# Side-chain substitutions in a minibinder against a DndE family protein

The target is a DndE family protein from Bacillaceae.

Target sequence: MARIKLSKQGFTYLSVIMAELGMELGEGKKNERPDALRIAFAKGLTADSLPDENEKKDWSDFEAPTTAIAKENNLLLFKHLMINRLGKKIPDEEIEKYISLFIDHGLKVMYQEIQNLTHMDNYIIYLWEKHANMIK

Starting minibinder: NIFDFDLEVEVDGDEVIVRLKFNGKKYIFILVEDEDGDYYKVSYDSDDDNEEDFMKILFNGVLLSSLYDVPEDEIEEFIKKKEQ

The predicted pose of the binder on its target:
């Protein structure tokens, strides 16, 4: 029963990020938090800097099942993505730790980007344009 | 797909195969560990010689794929702006 964790700061950033993405927490509606966390994971992978593995984090009480973030087939994909991004192997028992580190890192980067947006900017369009240009 | 984008993931044993299509280019990433410590094997059907950035392409492709979970109204608005 693997769990994904967020720092207290990351959990706070998540609320702002979800608002900018037009996402809602489901209370009888669609719960879009897993979607935001998957975007944050990928954002952490694309960031210029790596998450600081040695940083003492102030972890929140938030936990999510790994299957909400990475379906069965995607877990092995995420493992390989992280191995390649870090340049080192990851023991199977540490996969969820690293997923949490990359998500938390992505949330920080996304929050910083949002703080630099104007009121006329759309964050979804910003993300698409920025990251599509990196594939060219 | 809005911008000729598609990403498919297939797991075959210990191999992860990612097929990425974007702007008329196709990429095939084969992610596997072997005894030499290689973490991935990459191929694509483009004549582009700029191959040192293949993992960057994959990371960004995964991010674009994750954006498809964004509500339809935001995507529709984006399409309207691009068509103007």
């Amino acid at each position: 029963m693997a769990r994904i964790k967020l720092s207290k700061q990351g959990f706070t950033y998540l609320s702002v990020i979800m608002a900018e993405l037009g996402m809602e927490l489901g209370e009888g509606k669609k719960n879009e938090r897993p979607d935001a966390l998957r975007i944050a994971f990928a954002k952490g992978l694309t960031a210029d800097s790596l998450p600081d593995e040695n940083e003492k984090k102030d972890w929140s009480d938030f936990e999510a099942p790994t299957t909400a973030i990475a379906k069965e087939n995607n877990l092995l994909l995420f493992k390989h993505l992280m191995i390649n991004r870090l340049g080192k192997k990851i023991p199977d028992e540490e996969i969820e730790k690293y997923i949490s580190l990359f998500i938390d890192h992505g949330l920080k980067v996304m929050y910083q980007e949002i703080q630099n947006l104007t009121h006329m900017d759309n964050y979804i369009i910003y993300l698409w344009e920025k990251h599509a240009n990196m594939i060219k | 797909n809005i911008f000729d984008f598609d990403l498919e993931v297939e797991v075959d044993g210990d191999e992860v195969i990612v097929r990425l299509k974007f702007n008329g280019k196709k990429y095939i990433f084969i992610l596997v560990e072997d005894e030499d410590g290689d973490y991935y094997k990459v191929s694509y059907d483009s004549d582009d010689d700029n191959e040192e950035d293949f993992m960057k392409i994959l990371f960004n492709g995964v991010l674009l794929s994750s954006l498809y979970d964004v509500p339809e109204d935001e995507i529709e608005e984006f399409i309207k702006k691009k068509e103007q």

All structures and outcomes described here are model predictions, and none has been tested by experiment.

## The binder helix and its flanking strands

The first round applies V11A+L63M to the starting design, our initial baseline, and predicted binding is essentially unchanged. On the binder's first strand, Ala11 only grazes target Asn73, against which valine packs. In the binder helix, Met63 keeps leucine's contacts with target Ala42, Lys43 and His131 and exchanges Thr46 for Leu127, suggesting that this site accepts another flexible hydrophobic side chain. Neither substitution is kept.

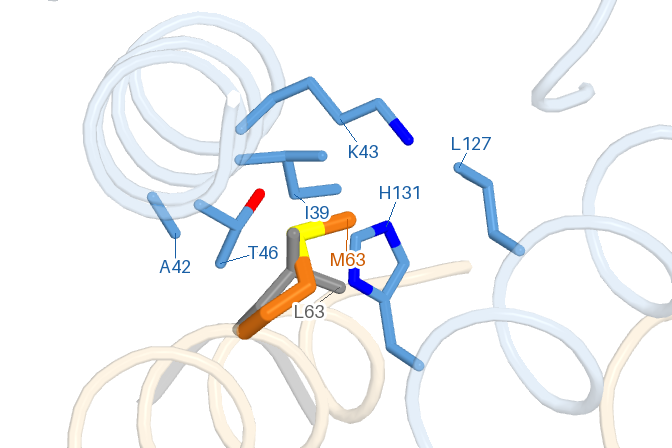
L63M near target Ala42, Lys43, Thr46, Leu127 and His131, with the old side chain gray, the new one orange and target residues blue. The close-ups each come from a single predicted structure, whose polar contacts are dashed; the discussion ignores those that don't recur across predictions.

With Y40F+K82E, predicted binding again holds level, and the baseline stays. Binder position 40, on the fourth strand, brushes target Asn84 with or without its hydroxyl. Reversing the charge at helix position 82 removes a salt bridge to target Glu129, while binder Glu35 gains a backbone hydrogen bond to target Lys89. The bridge may be dispensable, or its loss may be offset.

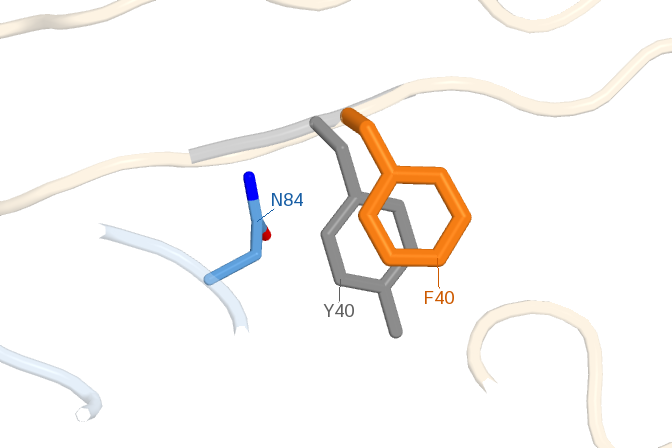
Y40F beside target Asn84.

E33H+N60S weakens predicted binding and is discarded. On the third strand, His33 packs against target His80, which glutamate scarcely reaches. In the helix, Asn60 hydrogen-bonds to target His131 and contacts Met134 and Ile135, whereas the shorter serine retains only Ile135. That lost reach is a plausible cause, although the two substitutions are not separated.

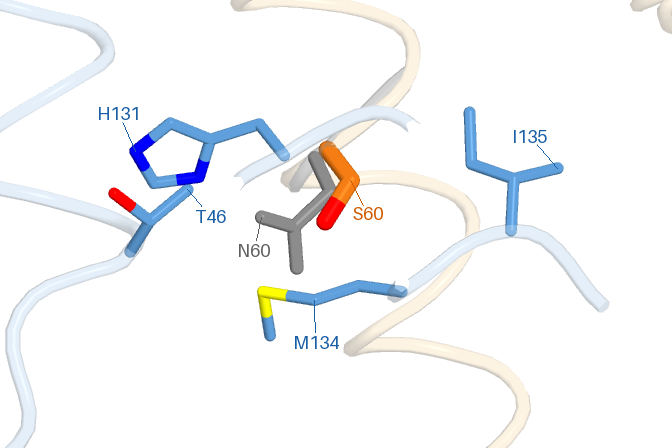
N60S with target Thr46, His131, Met134 and Ile135.

Predicted binding is much weaker for L67K+F78I, which is also rejected. Binder Leu67 sits among target Ile39, Leu127 and Trp128; lysine leaves this hydrophobic site and merely skims Asp35. Further along the helix, Phe78 spans target Ile125, Trp128 and Glu129, but isoleucine holds only Ile125. Binder Phe5 loses Trp128 as well. A charge poorly suited to burial and the removal of a broad ring probably both disturb the packing around this tryptophan.

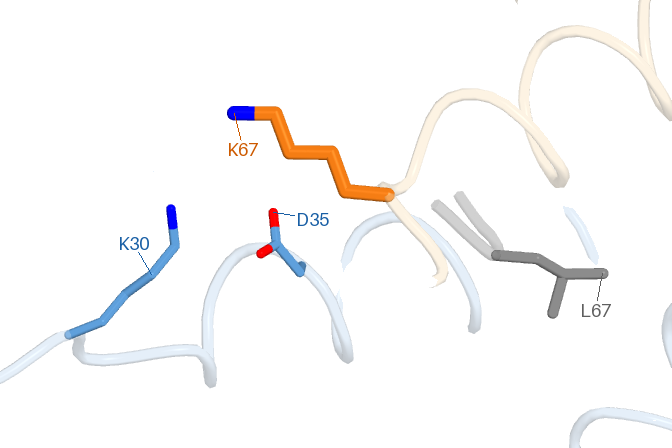
L67K near target Lys30 and Asp35, with the old binder laid onto the new pose.

## The surface around target Leu77 and Leu81

V9L+F59L makes no appreciable difference to predicted binding and is not adopted. On the first strand, Leu9 adds target Asn73 and Asn74 to valine's contact with Leu77. In the helix, Leu59 keeps target Leu45 and Leu81 but gives up Arg85. The changes may cancel, but an aromatic ring does not appear essential at binder position 59.

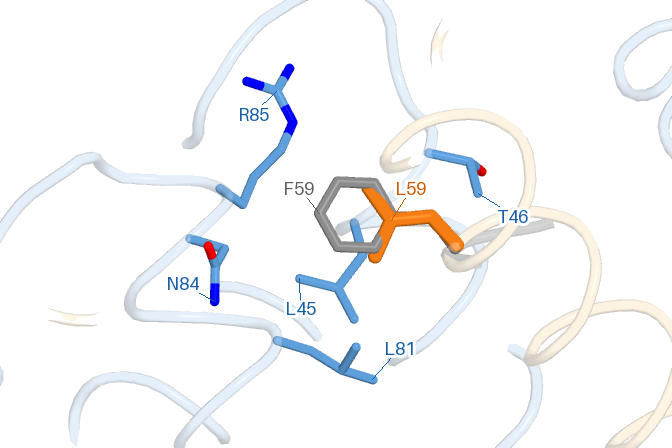
F59L among target Leu45, Thr46, Leu81, Asn84 and Arg85.

For Y39H+V62G, predicted binding is far weaker, and the baseline stands. Binder Tyr39, on the fourth strand, lies only lightly against target Ile83 and Lys89, while Val62 packs on Leu81. The variant cannot be placed reliably, so its contacts are unknown. Glycine removes a hydrophobic side chain and tends to destabilize helices, making it a reasonable suspect, though the histidine may contribute.

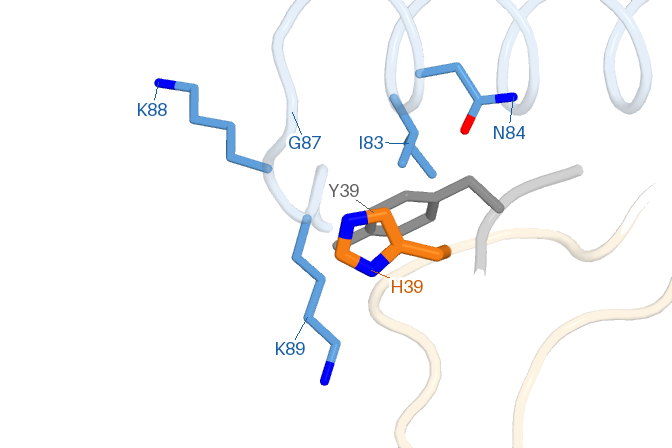
Y39H near target Ile83, Asn84 and Lys89.

The next round, F5E+V16K, weakens predicted binding sharply and is dropped. In the baseline, binder Phe5 on the first strand meets target Trp128, and Val16 on the second meets Leu76, Leu77 and His80. No trustworthy arrangement emerges for the variant. Both substitutions bring charge to largely nonpolar contacts, where shedding water would be costly, and either could also disturb the binder's fold.

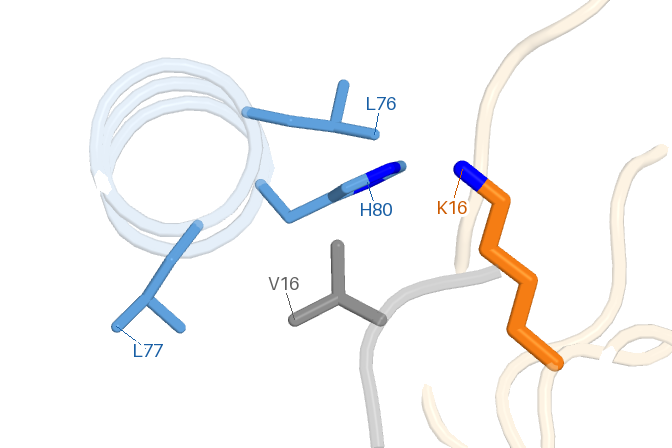
V16K with target Leu76, Leu77 and His80, the variant laid onto the earlier design's pose.

## The amino-terminal loop and the helix face

F3I+V70I leaves predicted binding about where it was, so the baseline is retained. In the binder's opening loop, Ile3 lacks phenylalanine's steady contact with target Trp128. In the helix, Ile70 keeps target Ile124 and extends to Met23 and Ile39, and binder Glu35 again forms a backbone hydrogen bond to target Lys89. These gains may compensate for the missing ring.

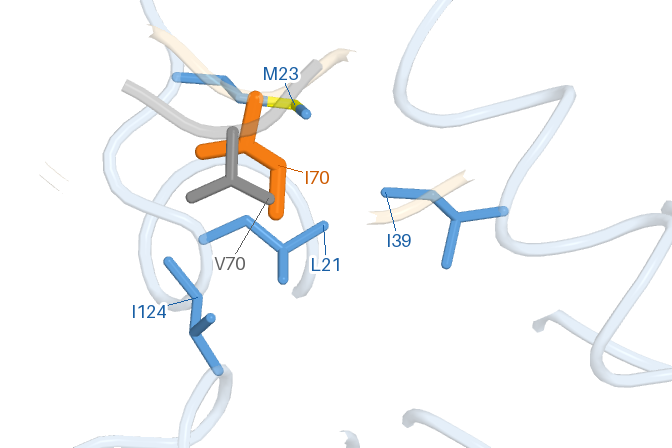
V70I with target Leu21, Met23, Ile39 and Ile124.

I2V+F59K strengthens predicted binding and becomes the baseline. Binder position 2 has no steady target contact before or after. Lys59 gives up phenylalanine's packing on target Leu45 and Arg85, but keeps Leu81 and hydrogen-bonds to Asn84. Lysine may suit this mixed surface because its hydrocarbon stem can cover the leucine while its amine reaches a polar partner. Elsewhere, binder Val9 gains packing and a backbone hydrogen bond with target Asn73, Val11 gains Leu76, and Leu63 loses Thr46. The benefit therefore cannot be assigned to lysine alone.

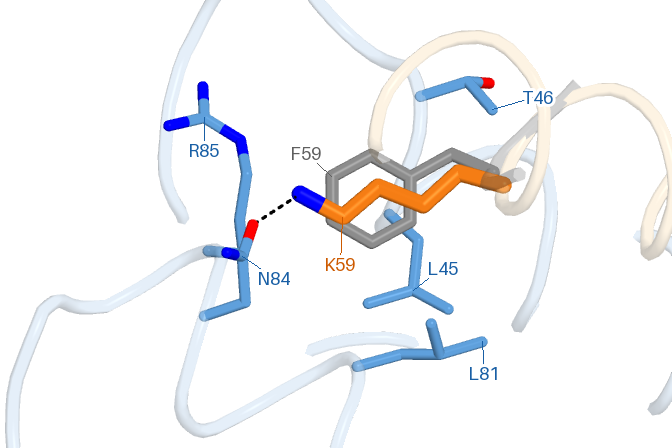
F59K among target Leu45, Thr46, Leu81, Asn84 and Arg85.

Against this new baseline, predicted binding is much weaker with L63R+L67P, and the pair is set aside. Binder Leu63 normally packs on target Ala42, Lys43 and His131, and Leu67 on Ile39, Leu127 and Trp128. The variant's placement is too uncertain to interpret. Arginine would bring charge near target Lys43 and proline would interrupt the helix's backbone hydrogen bonding, so either could be responsible.

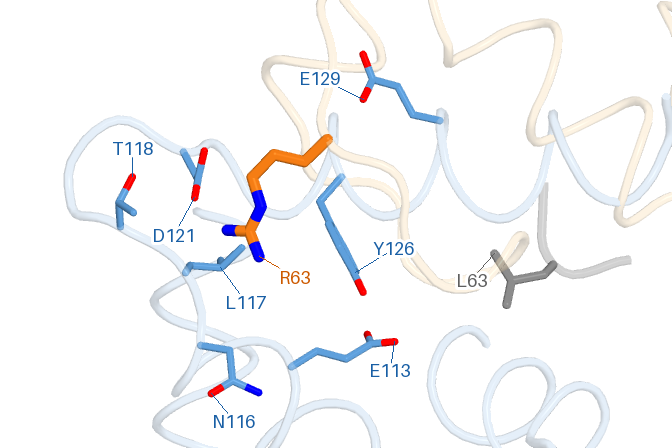
L63R with target residues including Leu117, Tyr126 and Glu129, the variant laid onto the earlier design's pose.

F3Y+L58E also gives far weaker predicted binding and is not kept. In the baseline, binder Phe3 contacts target Trp128 and helix residue Leu58 contacts Leu81; the variant has no dependable binding geometry. Because position 3 tolerates isoleucine in an earlier pair, a carboxylate facing Leu81 seems the likelier problem, although an effect of the tyrosine hydroxyl is not excluded.

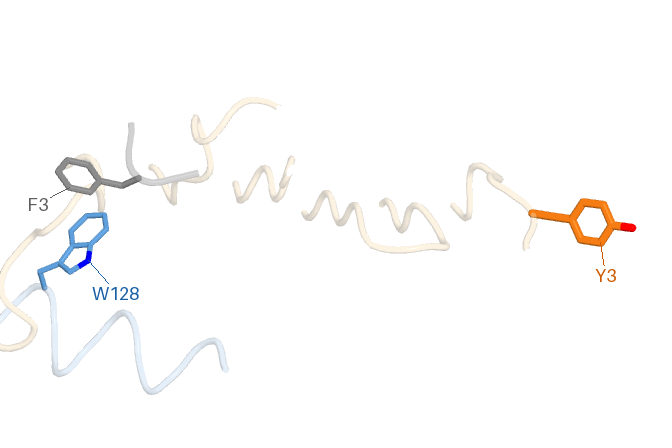
F3Y beside target Trp128, the variant laid onto the earlier design's pose.

With D38E+M55A, predicted binding is weaker, and the baseline is unchanged. On the fourth strand, Glu38 preserves aspartate's hydrogen bond to target His80 and its packing on His80 and Ile83. Ala55 in the helix hardly reaches target Asn84, which methionine packs against, although binder Tyr40 now does. The backbone hydrogen bond to target Lys89 shifts from binder Asp34 to Asp36, and binder Lys59 approaches the like-charged target Arg85. Reduced bulk at position 55 and this repulsion could each contribute.

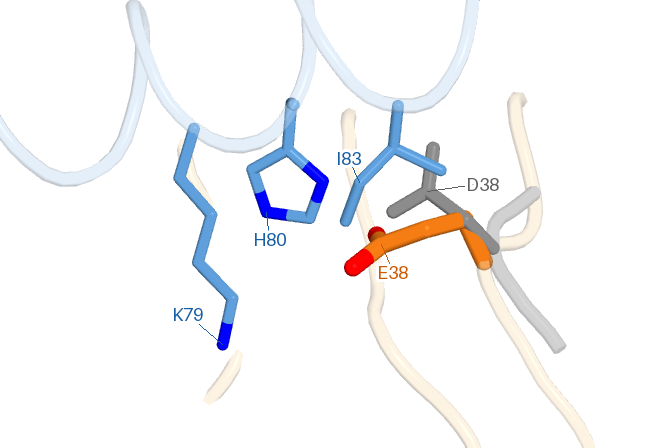
D38E with target Lys79, His80 and Ile83.

## The region around target Trp128

L64M+L67N greatly weakens predicted binding and is rejected. In the binder helix, Met64 keeps target Trp128 and His131 but loses leucine's contacts with Ala132 and Ile135. Asn67 abandons target Ile39, Leu127 and Trp128, only brushing Met23 and Asp35. New packing elsewhere, including binder Tyr68 on target Ile39, does not make up the difference. Every replacement of Leu67 accompanies a large predicted loss, which points to a need for a hydrophobic, helix-compatible residue, though none is tested alone.

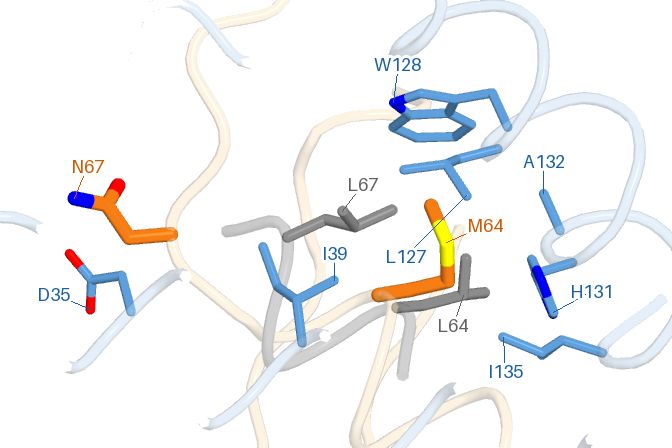
L64M+L67N with target Asp35, Ile39, Leu127, Trp128, His131, Ala132 and Ile135.

Predicted binding is stronger with P71F+F78Y, and both substitutions enter the baseline. Binder Pro71 makes no steady target contact, whereas phenylalanine covers a hydrophobic patch of target Leu21, Met23 and Ile124. Tyr78 preserves the ring's packing on target Ile125 and Glu129 and adds a hydrogen bond to Glu129. Binder Val70 moves from target Ile124 to Met23 and Asp35, and binder Asp69 no longer sits close to the like-charged Asp35. New nonpolar burial, the hydrogen bond and reduced repulsion could all help, but their shares are unresolved.

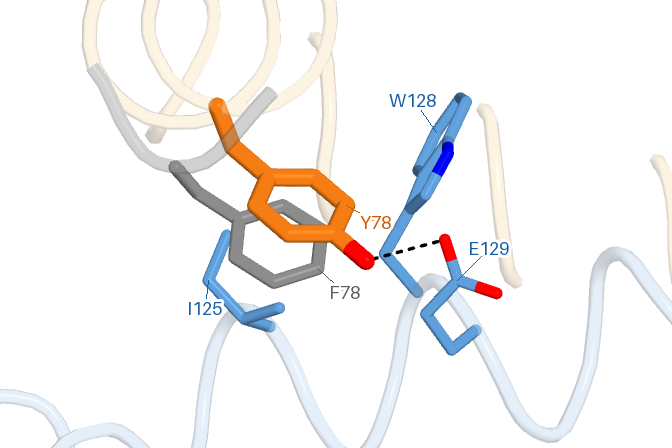
F78Y with target Ile125, Trp128 and Glu129.

## Polar contacts near target Lys79 and Lys136

E33D+E52Q has little effect on predicted binding and is not carried forward. Binder position 33 forms a salt bridge with target Lys79 as either glutamate or aspartate, so the shorter acid seems sufficient. Loop position 52 makes only glancing contact with target Lys136, whether charged or neutral.

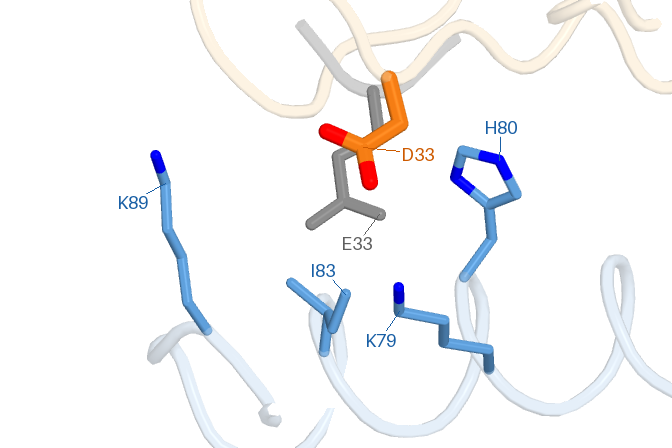
E33D with target Lys79, His80, Ile83 and Lys89.

For K25R+N60H, predicted binding is comparable to the baseline, which remains in place. On the third strand, Arg25 just reaches target Lys136, where lysine has no steady contact. His60 keeps asparagine's hydrogen bond to target His131 and its packing on Thr46, Met134 and Ile135, and also packs on His131. Binder Lys59 and Val62 gain packing, while Lys56 loses target Met134. Unlike serine, histidine appears long enough to fill asparagine's role.

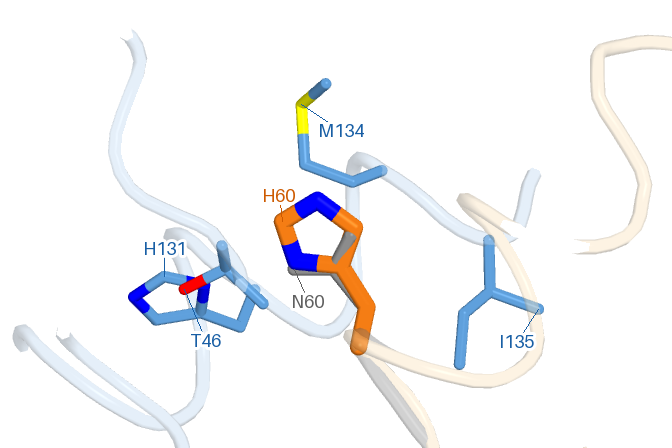
N60H with target Thr46, His131, Met134 and Ile135.

## The resulting interface

The best design carries I2V+F59K+P71F+F78Y. Its predicted binding is much stronger than that of the starting design, and its interface is modelled with confidence.

Final sequence: NVFDFDLEVEVDGDEVIVRLKFNGKKYIFILVEDEDGDYYKVSYDSDDDNEEDFMKILKNGVLLSSLYDVFEDEIEEYIKKKEQ

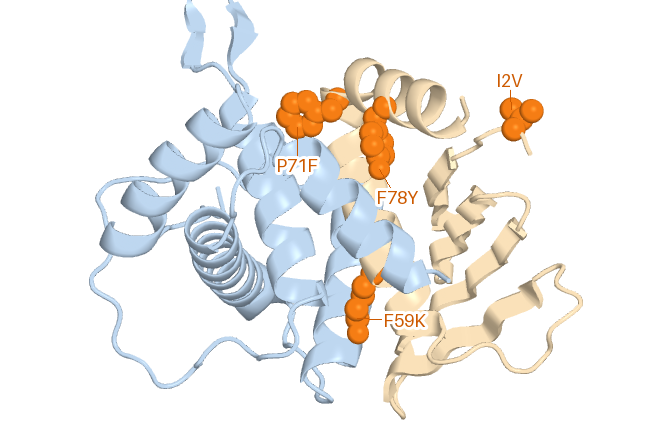
The final complex, with the target pale blue, the binder pale orange and side chains that differ from the start as orange spheres.

The predictions favor a binder helix with a largely hydrophobic face. Leu63, Leu64 and Leu67 cover the target surface running from Ile39 and Ala42 to Trp128 and His131, with methionine tolerated at binder position 63. Phe71 extends this face to target Leu21, Met23 and Ile124, while binder Phe5 and Tyr68 flank Trp128. A second nonpolar region places binder Val9, Val16 and Leu58 against target Leu76, Leu77 and Leu81.

Around these regions, the models favor side chains that both pack and hydrogen-bond: binder Lys59 with target Asn84, asparagine or histidine at position 60 with His131, and Tyr78 with Glu129. Either acid serves at binder position 33, facing target Lys79. Although all the evidence comes from paired substitutions, the predictions argue against charge at binder positions 5, 16, 58, 63 and 67, a polar residue at 67, smaller side chains at 55, 60 and 78, and glycine or proline in the middle of the binding helix.